Fitting an antibody to a Microvirga DUF6894 protein

The antibody covers a surface where a helix, parts of several strands and the neighbouring loops come together, mixing hydrophobic side chains with polar groups and exposed backbone. This surface belongs to the target, a DUF6894 domain-containing protein from Microvirga, and the binder is an Fv, a pair of heavy and light variable domains.

Target sequence: MRYYFHLVSDQTQFLDHTGLDIPDLATAKDEVQNTLAQLRRTMDDVEDWAGWRLEVVSSEGSLLCSVSLMATVH

Starting design: VH: EVQLVESGGGLVQPGGSLRLSCAASGFTISDYVMSWVRQAPGKGLEWVATIQHVDSATYYLDSVKGRFTISRDSSKNTLYLQMNSLRAEDTAVYYCAPVVLGIPFYWGQGTLVTVSS VL: DIQMTQSPSSLSASVGDRVTITCKASQNSNGPLAWYQQKPGKAPKTLIYLIDRLKTGVPSRFSGSGSGTDFTLTISSLQPEDFATYFCLQYYGNKLTFGQGTKVEIK

A model of the two together, with the target as the first chain:
């Protein structure tokens, strides 16, 4: 299936227009965790990312998963 | 610390081939979207190719499509750019870069490719 | 496809000047936008990512702003080490699109 990974807040969206072709939602959630690890390694510490989240969206536009950039417990 | 070392550049005649390598350390290359970006002497930056890490899908600048192939070897933590049918306009410094959320945060030092007769 | 147009293509400024560089996208992509500094013979260096976020180690005199199709890099008080070429970048459709660059020279 093709899943889309958006970085969003209440005011701002960075939309994934390409997506990734991956076998299931569990693997898509692993990619969210990989993205969080990359942010911590290559950007500033995740200091004030309050309200920011990574969203997994289906090819039909359905929101399947949302993970806060601040949250380490989900 | 993140390090990227590009190599394999050199002088080659039109129609020739080169394979560029980008050896990475401090991170696992197969976890990242990886890109090649080039810069002709005295010119701006131009995206060349991208390989997605999950599905290994590849994307190319139209002018290099069919001539260049991006690939990786996870066991060597190395990204490659196979360049065939080289033209004078391919002359540039070639950089590799890991991409996070569509943004290259780290750049190697580049390797120079010169295509001239 | 998307095109990024920077202005000006070059400028002359003195130490202490406020410098403003703009990038215009040919369409609103809602894609990430970054700014880079490049000195001769060197690889680009990341200044700003996600429109307005400062990369660690970049001086606070650098700032980014904008939305939609219009984006701005500002240097509040130009320093001698800031004479360089600056590029914007936007990601769209798995393509990285760079502006043509703005050369900042000493007056």
């Amino acid at each position: 299936m093709r899943y889309y990974f958006h970085l969003v807040s209440d005011q701002t969206q960075f939309l994934d227009h390409t997506g990734l072709d991956i076998p299931d939602l569990a693997t898509a959630k692993d990619e969210v965790q990989n993205t969080l690890a990359q942010l911590r390694r290559t950007m500033d510490d995740v200091e004030d990312w309050a309200g920011w989240r990574l969203e997994v969206v289906s090819s039909e536009g359905s929101l399947l998963c949302s993970v806060s950039l601040m949250a380490t417990v989900h | 610390e993140v390090q990227l070392v590009e190599s394999g550049g050199g002088l080659v005649q039109p129609g020739g081939s080169l394979r560029l390598s980008c050896a990475a350390s401090g991170f696992t290359i197969s976890d990242y979207v990886m890109s090649w970006v080039r810069q002709a002497p005295g010119k701006g930056l131009e995206w060349v190719a991208t390989i997605q890490h999950v599905d290994s899908a590849t994307y190319y600048l139209d002018s290099v499509k069919g001539r260049f192939t991006i690939s990786r070897d996870s066991s060597k933590n190395t990204l490659y750019l196979q360049m065939n049918s080289l033209r004078a306009e391919d002359t540039a410094v070639y950089y590799c870069a890991p991409v996070v959320l569509g943004i290259p945060f780290y750049w190697g030092q580049g390797t120079l490719v010169t295509v001239s007769s | 496809d998307i095109q990024m147009t920077q202005s000006p293509s070059s400028l002359s400024a003195s130490v202490g000047d406020r410098v403003t560089i703009t990038c215009k996208a040919s369409q609103n992509s809602n894609g990430p936008l970054a700014w880079y500094q490049q000195k001769p013979g060197k690889a680009p260096k990341t200044l700003i990512y996600l429109i307005d976020r400062l990369k660690t180690g970049v001086p606070s005199r650098f700032s980014g702003s904008g939305s939609g199709t219009d984006f701005t890099l500002t240097i509040s008080s130009l320093q001698p080490e800031d004479f360089a070429t600056y590029f914007c970048l936007q990601y769209y459709g798995n393509k990285l699109t760079f502006g043509q660059g703005t050369k900042v020279e000493i007056k």

All structures and binding effects here come from computation, with none measured in an experiment. Antibody residues carry H: for the heavy chain or L: for the light chain, and target residues have no prefix. Numbering runs sequentially along each chain rather than by an antibody scheme. Each candidate is made from, and compared with, the baseline, meaning the best design so far.

Q: What do H:Y32→R and L:G31→N do to the starting design?

A: Computed binding goes down, and the pair is dropped. Arginine in CDR-H1 rests against Q38 as tyrosine does, while asparagine in CDR-L1 only grazes F14, L15 and H17. Elsewhere, packing against L20 and M43 is lost, as is the hydrogen bond from H:Y106 to the R41 backbone. The new side chains seem to offer little in return.

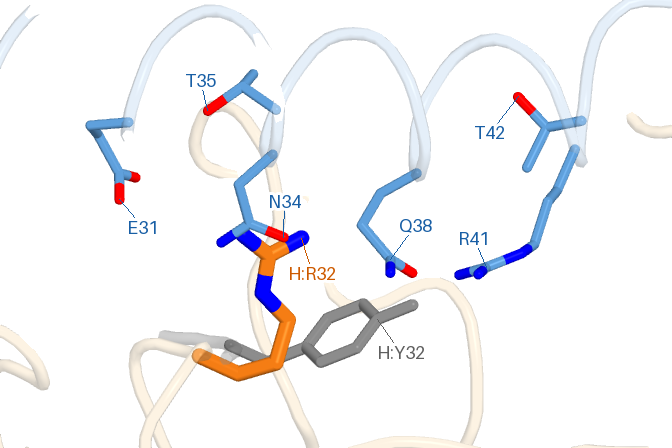
H:Y32→R near Q38 and R41, with the old side chain gray, the new one orange and target residues blue. Throughout, dashed lines are the polar contacts of just the one model drawn; the discussion ignores those that don't recur across predictions.

Q: How does L:N30→G fare?

A: Predicted affinity stays about the same, so the baseline stands. Asparagine lies against L15 and shares a backbone-to-backbone hydrogen bond with it, whereas glycine merely brushes Q13, F14 and L15. H:F105 and L:Y49 also lose their packing against M43. The contacts do not explain why this costs so little.

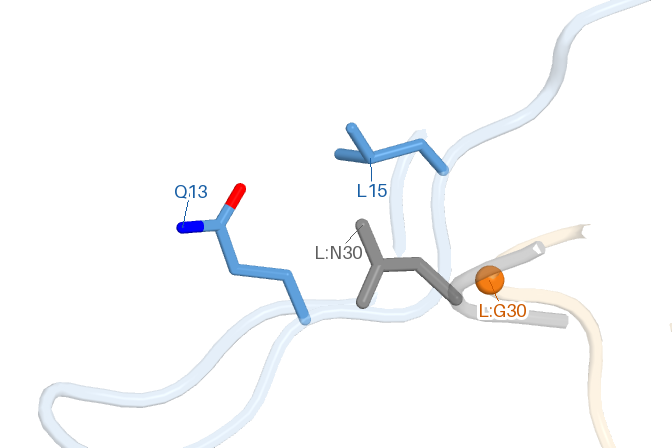
L:N30→G beside target residues Q13 and L15.

Q: What happens with H:L101→Q and L:P32→Y together?

A: They are predicted to impair binding severely and are not kept. In the baseline, the CDR-H3 leucine sits among L7, T35 and L39, and the CDR-L1 proline meets F14. The candidate cannot be placed reliably, so its contacts are unknown. A polar amide in a largely hydrophobic patch could be responsible, as could a bulky ring beside F14.

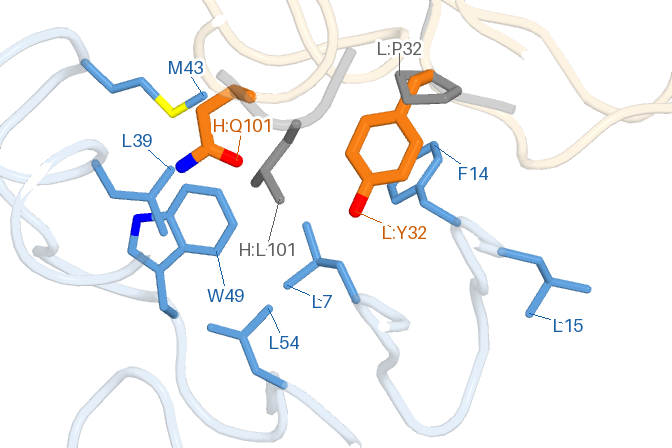
H:L101→Q and L:P32→Y, laid onto the baseline pose, near L7, F14 and L39.

Q: What follows from pairing H:D55→Y with L:P32→I?

A: Predicted affinity falls, leaving the baseline in place. The CDR-H2 aspartate only skims R2, L20 and D21, while tyrosine reaches P23. Isoleucine keeps proline's contact with F14. However, H:V54 loses L20, H:F105 loses M43 and H:Y106 loses its bond to the R41 backbone, which may outweigh the added packing.

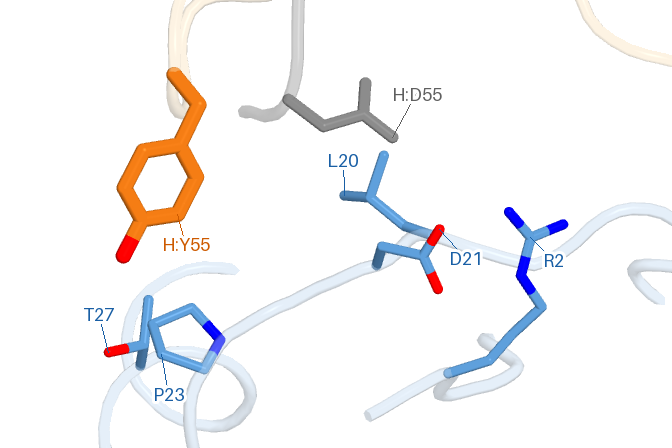
H:D55→Y with L20, D21 and P23 nearby.

Q: What is the effect of H:Y59→R?

A: Computed binding hardly moves, and tyrosine stays. It touches T18 only lightly from CDR-H2, and arginine finds no lasting partner. L:T56 gains a hydrogen bond to the T42 backbone, while some heavy-chain contacts with Q38, R41 and M43 lapse. The position appears peripheral in this baseline.

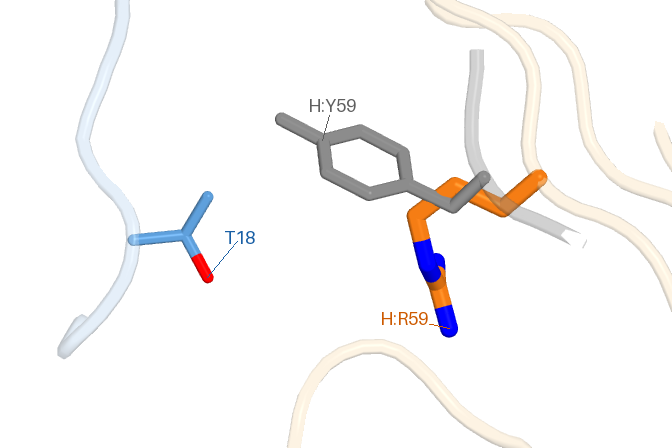
H:Y59→R next to target residue T18.

Q: How do H:D31→T and L:N30→Y perform together?

A: Computed binding goes up, and this candidate becomes the baseline. Threonine keeps aspartate's hydrogen bonds to N34 and Q38, which use the antibody backbone. Tyrosine preserves the packing and backbone bond with L15 and extends to Q13, although H:F105 loses M43 and H:Y106 loses its bond to R41. The broad ring may cover this target loop better, but removing aspartate's charge could also matter, and neither replacement is tested alone.

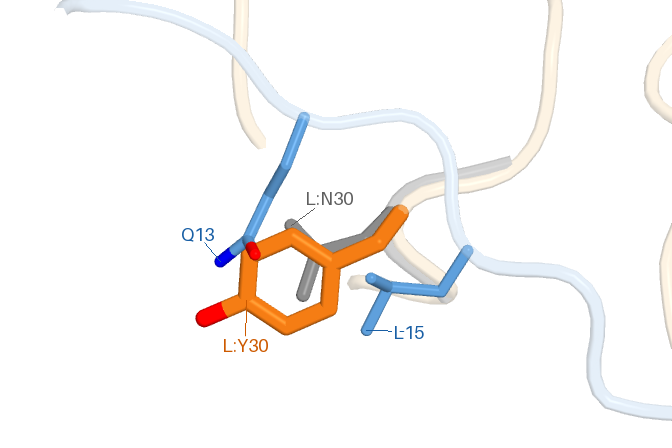
L:N30→Y alongside Q13 and L15.

Q: What does the charge reversal L:R53→E do?

A: Predicted affinity falls steeply, so arginine remains. In the baseline, this CDR-L2 residue lies against W49 and donates a hydrogen bond to the D48 backbone. No dependable pose emerges with glutamate. Being shorter and negative, it probably cannot do either job, and D48 may repel it.

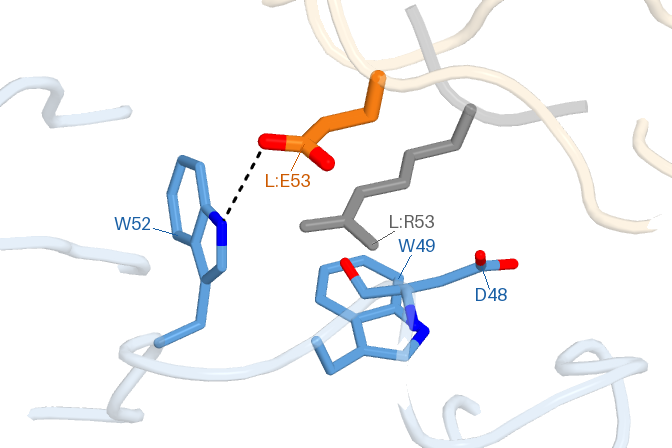
L:R53→E near D48, W49 and W52.

Q: What comes of H:D55→N?

A: Computed binding is essentially unchanged, and the replacement is not adopted. Aspartate in the current baseline hydrogen-bonds to the D21 backbone, and asparagine does the same, suggesting that the charge is dispensable. Elsewhere, L:T56 gains packing against D44, while H:V54 loses L20 and L:Y30 loses Q13.

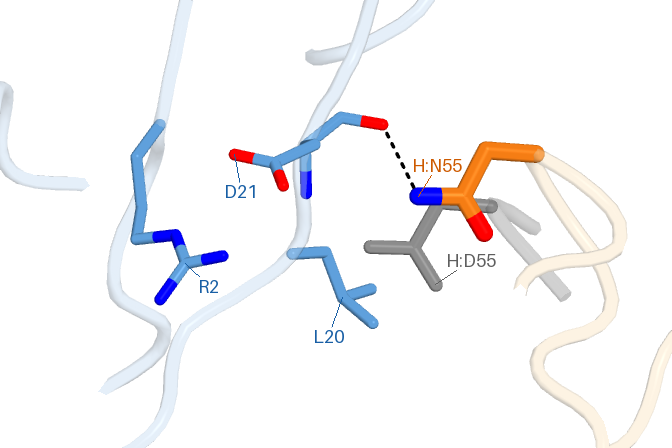
H:D55→N beside R2, L20 and D21.

Q: How does the design respond to H:H53→Q?

A: This replacement is predicted to improve binding and joins the baseline. Histidine in CDR-H2 both touches and hydrogen-bonds to E31. Glutamine retains these interactions and also lies against L20, which H:V54 gives up. Its flexible chain may suit a spot that calls for both a polar tip and some hydrophobic contact.

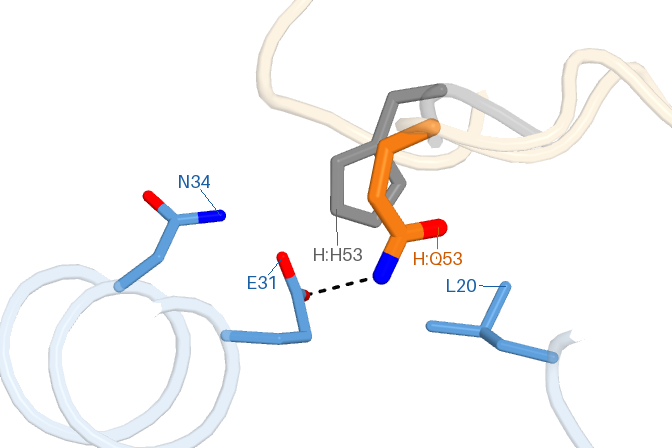
H:H53→Q with target residues L20, E31 and N34.

Q: What about L:L50→Y?

A: Computed binding goes down sharply, and leucine is retained. From CDR-L2, leucine nestles among L7, F14 and W49. The tyrosine candidate has no trustworthy pose, so any explanation is tentative, but a rigid ring tipped with a hydroxyl may fit this hydrophobic cluster poorly.

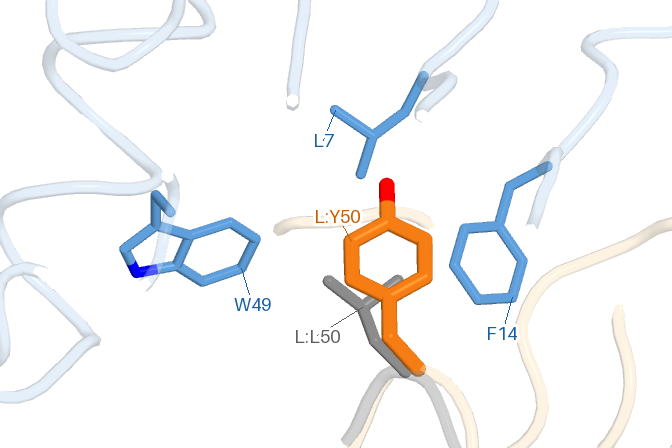
L:L50→Y, laid onto the baseline pose, among L7, F14 and W49.

Q: Where does L:G31→Q lead?

A: Predicted affinity falls, so glycine stays. Glycine has only a glancing contact with F14, whereas glutamine forms a hydrogen bond to the L15 backbone. That gain does not explain the outcome. The loop may favor a backbone shape that glycine adopts more easily than other residues.

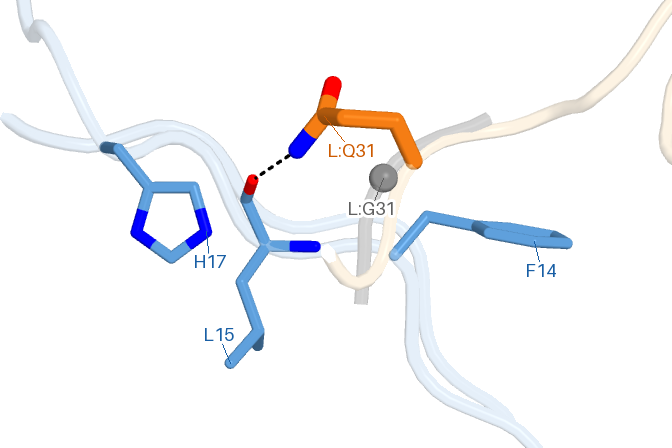
L:G31→Q near target residues F14, L15 and H17.

Q: What results from combining H:D55→G and L:P32→V?

A: The pair is predicted to diminish binding greatly and is discarded. Glycine gives up aspartate's packing against L20 and its bond to the D21 backbone, and valine does not hold proline's contact with F14. L:Y30 trades its grip on L15 for contact with H17, and L:N94 stops packing against T18. Losing proline's rigidity may unsettle CDR-L1, but the two effects cannot be separated.

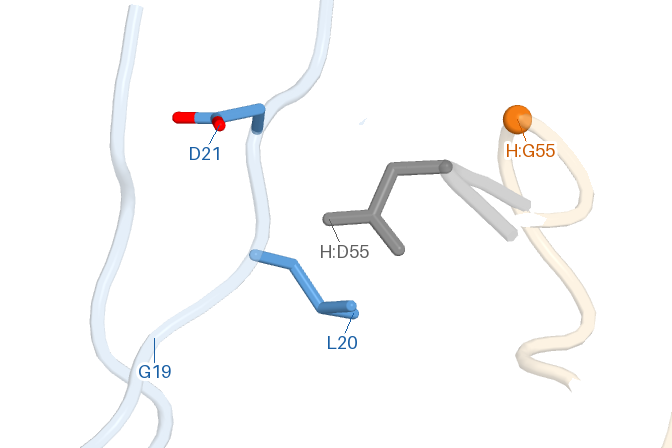
H:D55→G alongside G19, L20 and D21.

Q: How does a candidate with H:Y32→H and L:N94→L compare?

A: Computed binding goes down, and the baseline holds. Histidine still meets Q38, and leucine in CDR-L3 still meets T18, but the hydrogen bond between that position's backbone and T18 disappears. So does the bond from the H:G26 backbone to R41, though H:V54 regains L20. The lost polar contacts are a plausible cause.

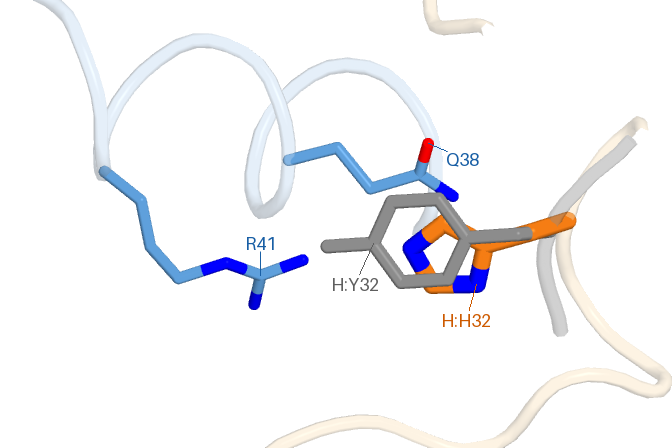
H:Y32→H beside Q38 and R41.

Q: What difference does L:L50→M make?

A: Predicted affinity falls a long way, and methionine is rejected. It touches L7, F14 and W49 just as leucine does, so the contacts alone give no explanation. Taken with the tyrosine result, this suggests that the cluster prefers leucine's compact, branched shape, and that hydrophobicity is not enough.

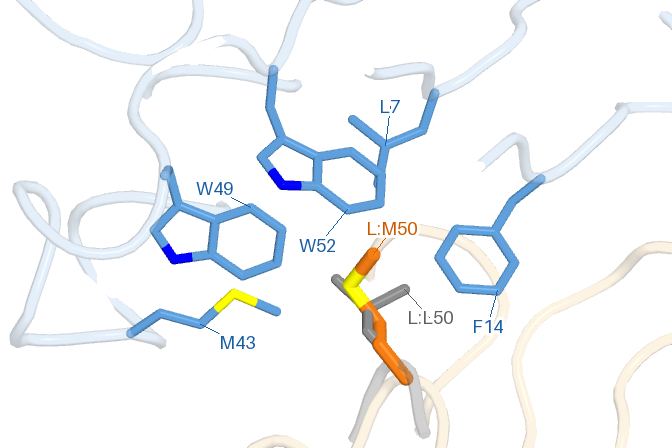
L:L50→M amid L7, F14 and W49.

Q: What happens with H:Q53→R?

A: Computed binding stays about level, so glutamine remains. Arginine keeps the packing against L20 and E31 and turns the hydrogen bond with E31 into a salt bridge. The cost of stripping water from the charges may cancel their attraction.

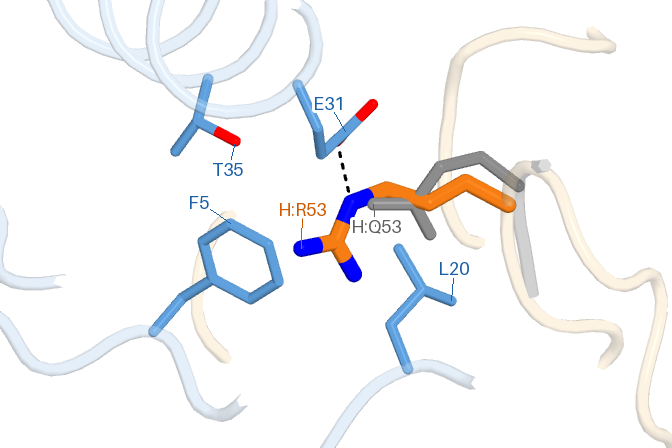
H:Q53→R near L20, E31 and T35.

Q: What do H:Y32→R and L:G31→L do as a pair?

A: They are predicted to impair binding, and neither is carried forward. Arginine keeps tyrosine's contact with Q38 and bonds to the N34 backbone, while leucine reaches H17 where glycine only grazes F14. Yet the backbone of H:G26 loses its bond to R41, and that of H:T31 loses its bonds to N34 and Q38. This hints that CDR-H1 sits less well on the helix, though the loss of glycine may contribute too.

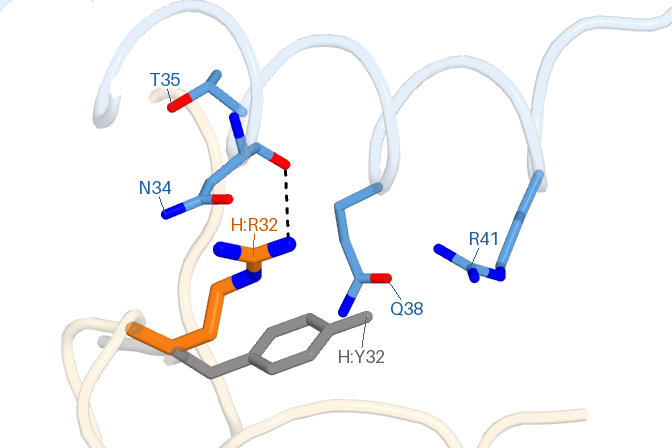
H:Y32→R with N34, Q38 and R41 nearby.

Q: How do H:V100→T and L:N94→S fare?

A: Predicted affinity rises, and both enter the baseline. Threonine in CDR-H3 is close to valine in shape and keeps its packing against Q38 and L39, adding a hydrogen bond to Q38. Serine retains asparagine's backbone bond to T18 and exchanges packing for a side-chain hydrogen bond to the same residue. Each small hydroxyl seems to find a partner without adding bulk, although their separate contributions are unknown.

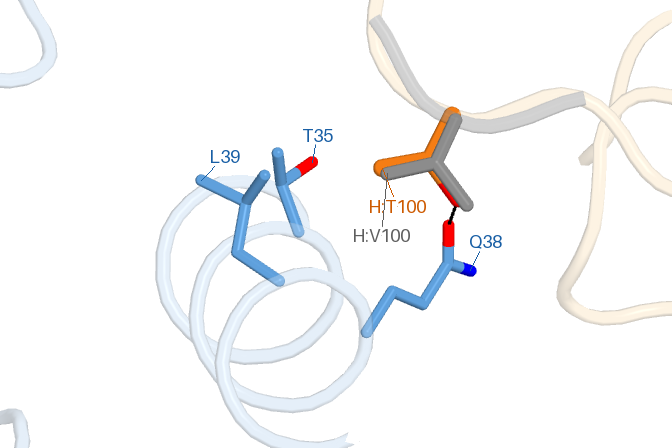
H:V100→T beside T35, Q38 and L39.

This last candidate is the best design overall, carrying H:D31→T, H:H53→Q, H:V100→T, L:N30→Y and L:N94→S. Its computed binding is far stronger than that of the starting design, and its interface is modelled with confidence.

Final design: VH: EVQLVESGGGLVQPGGSLRLSCAASGFTISTYVMSWVRQAPGKGLEWVATIQQVDSATYYLDSVKGRFTISRDSSKNTLYLQMNSLRAEDTAVYYCAPVTLGIPFYWGQGTLVTVSS VL: DIQMTQSPSSLSASVGDRVTITCKASQNSYGPLAWYQQKPGKAPKTLIYLIDRLKTGVPSRFSGSGSGTDFTLTISSLQPEDFATYFCLQYYGSKLTFGQGTKVEIK

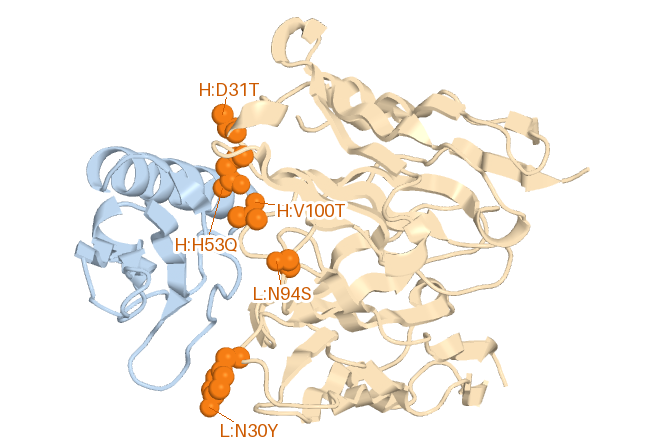
The whole final complex, with the target pale blue, the antibody pale orange and side chains that differ from the start as orange spheres.

The predictions favor a binder that covers the target's hydrophobic patch with closely fitting side chains: L:L50 against L7, F14 and W49, H:L101 against L7, T35 and L39, and L:P32 against F14. Beside them, L:R53 supplies a long hydrogen-bond donor that spans W49 and the D48 backbone. The evidence is most direct for L:L50 and L:R53, which are each replaced alone.

Around that patch, the predictions favor side chains that add an interaction while preserving the backbone bonds of CDR-H1 and CDR-L1. A flexible polar residue such as H:Q53 serves both L20 and E31, with arginine doing about as well, and either H:D55 or asparagine in its place can bond to D21. Small hydroxyl groups at H:T100 and L:S94 are favored as a pair, as are H:T31 and the aromatic L:Y30.

The same predictions argue against reshaping L:L50, reversing the charge of L:R53 or enlarging L:G31. Replacing H:Y32, H:L101 or L:P32 also looks unfavorable, though only paired replacements support this. On this target, an extra hydrogen bond or salt bridge does not by itself ensure higher predicted affinity.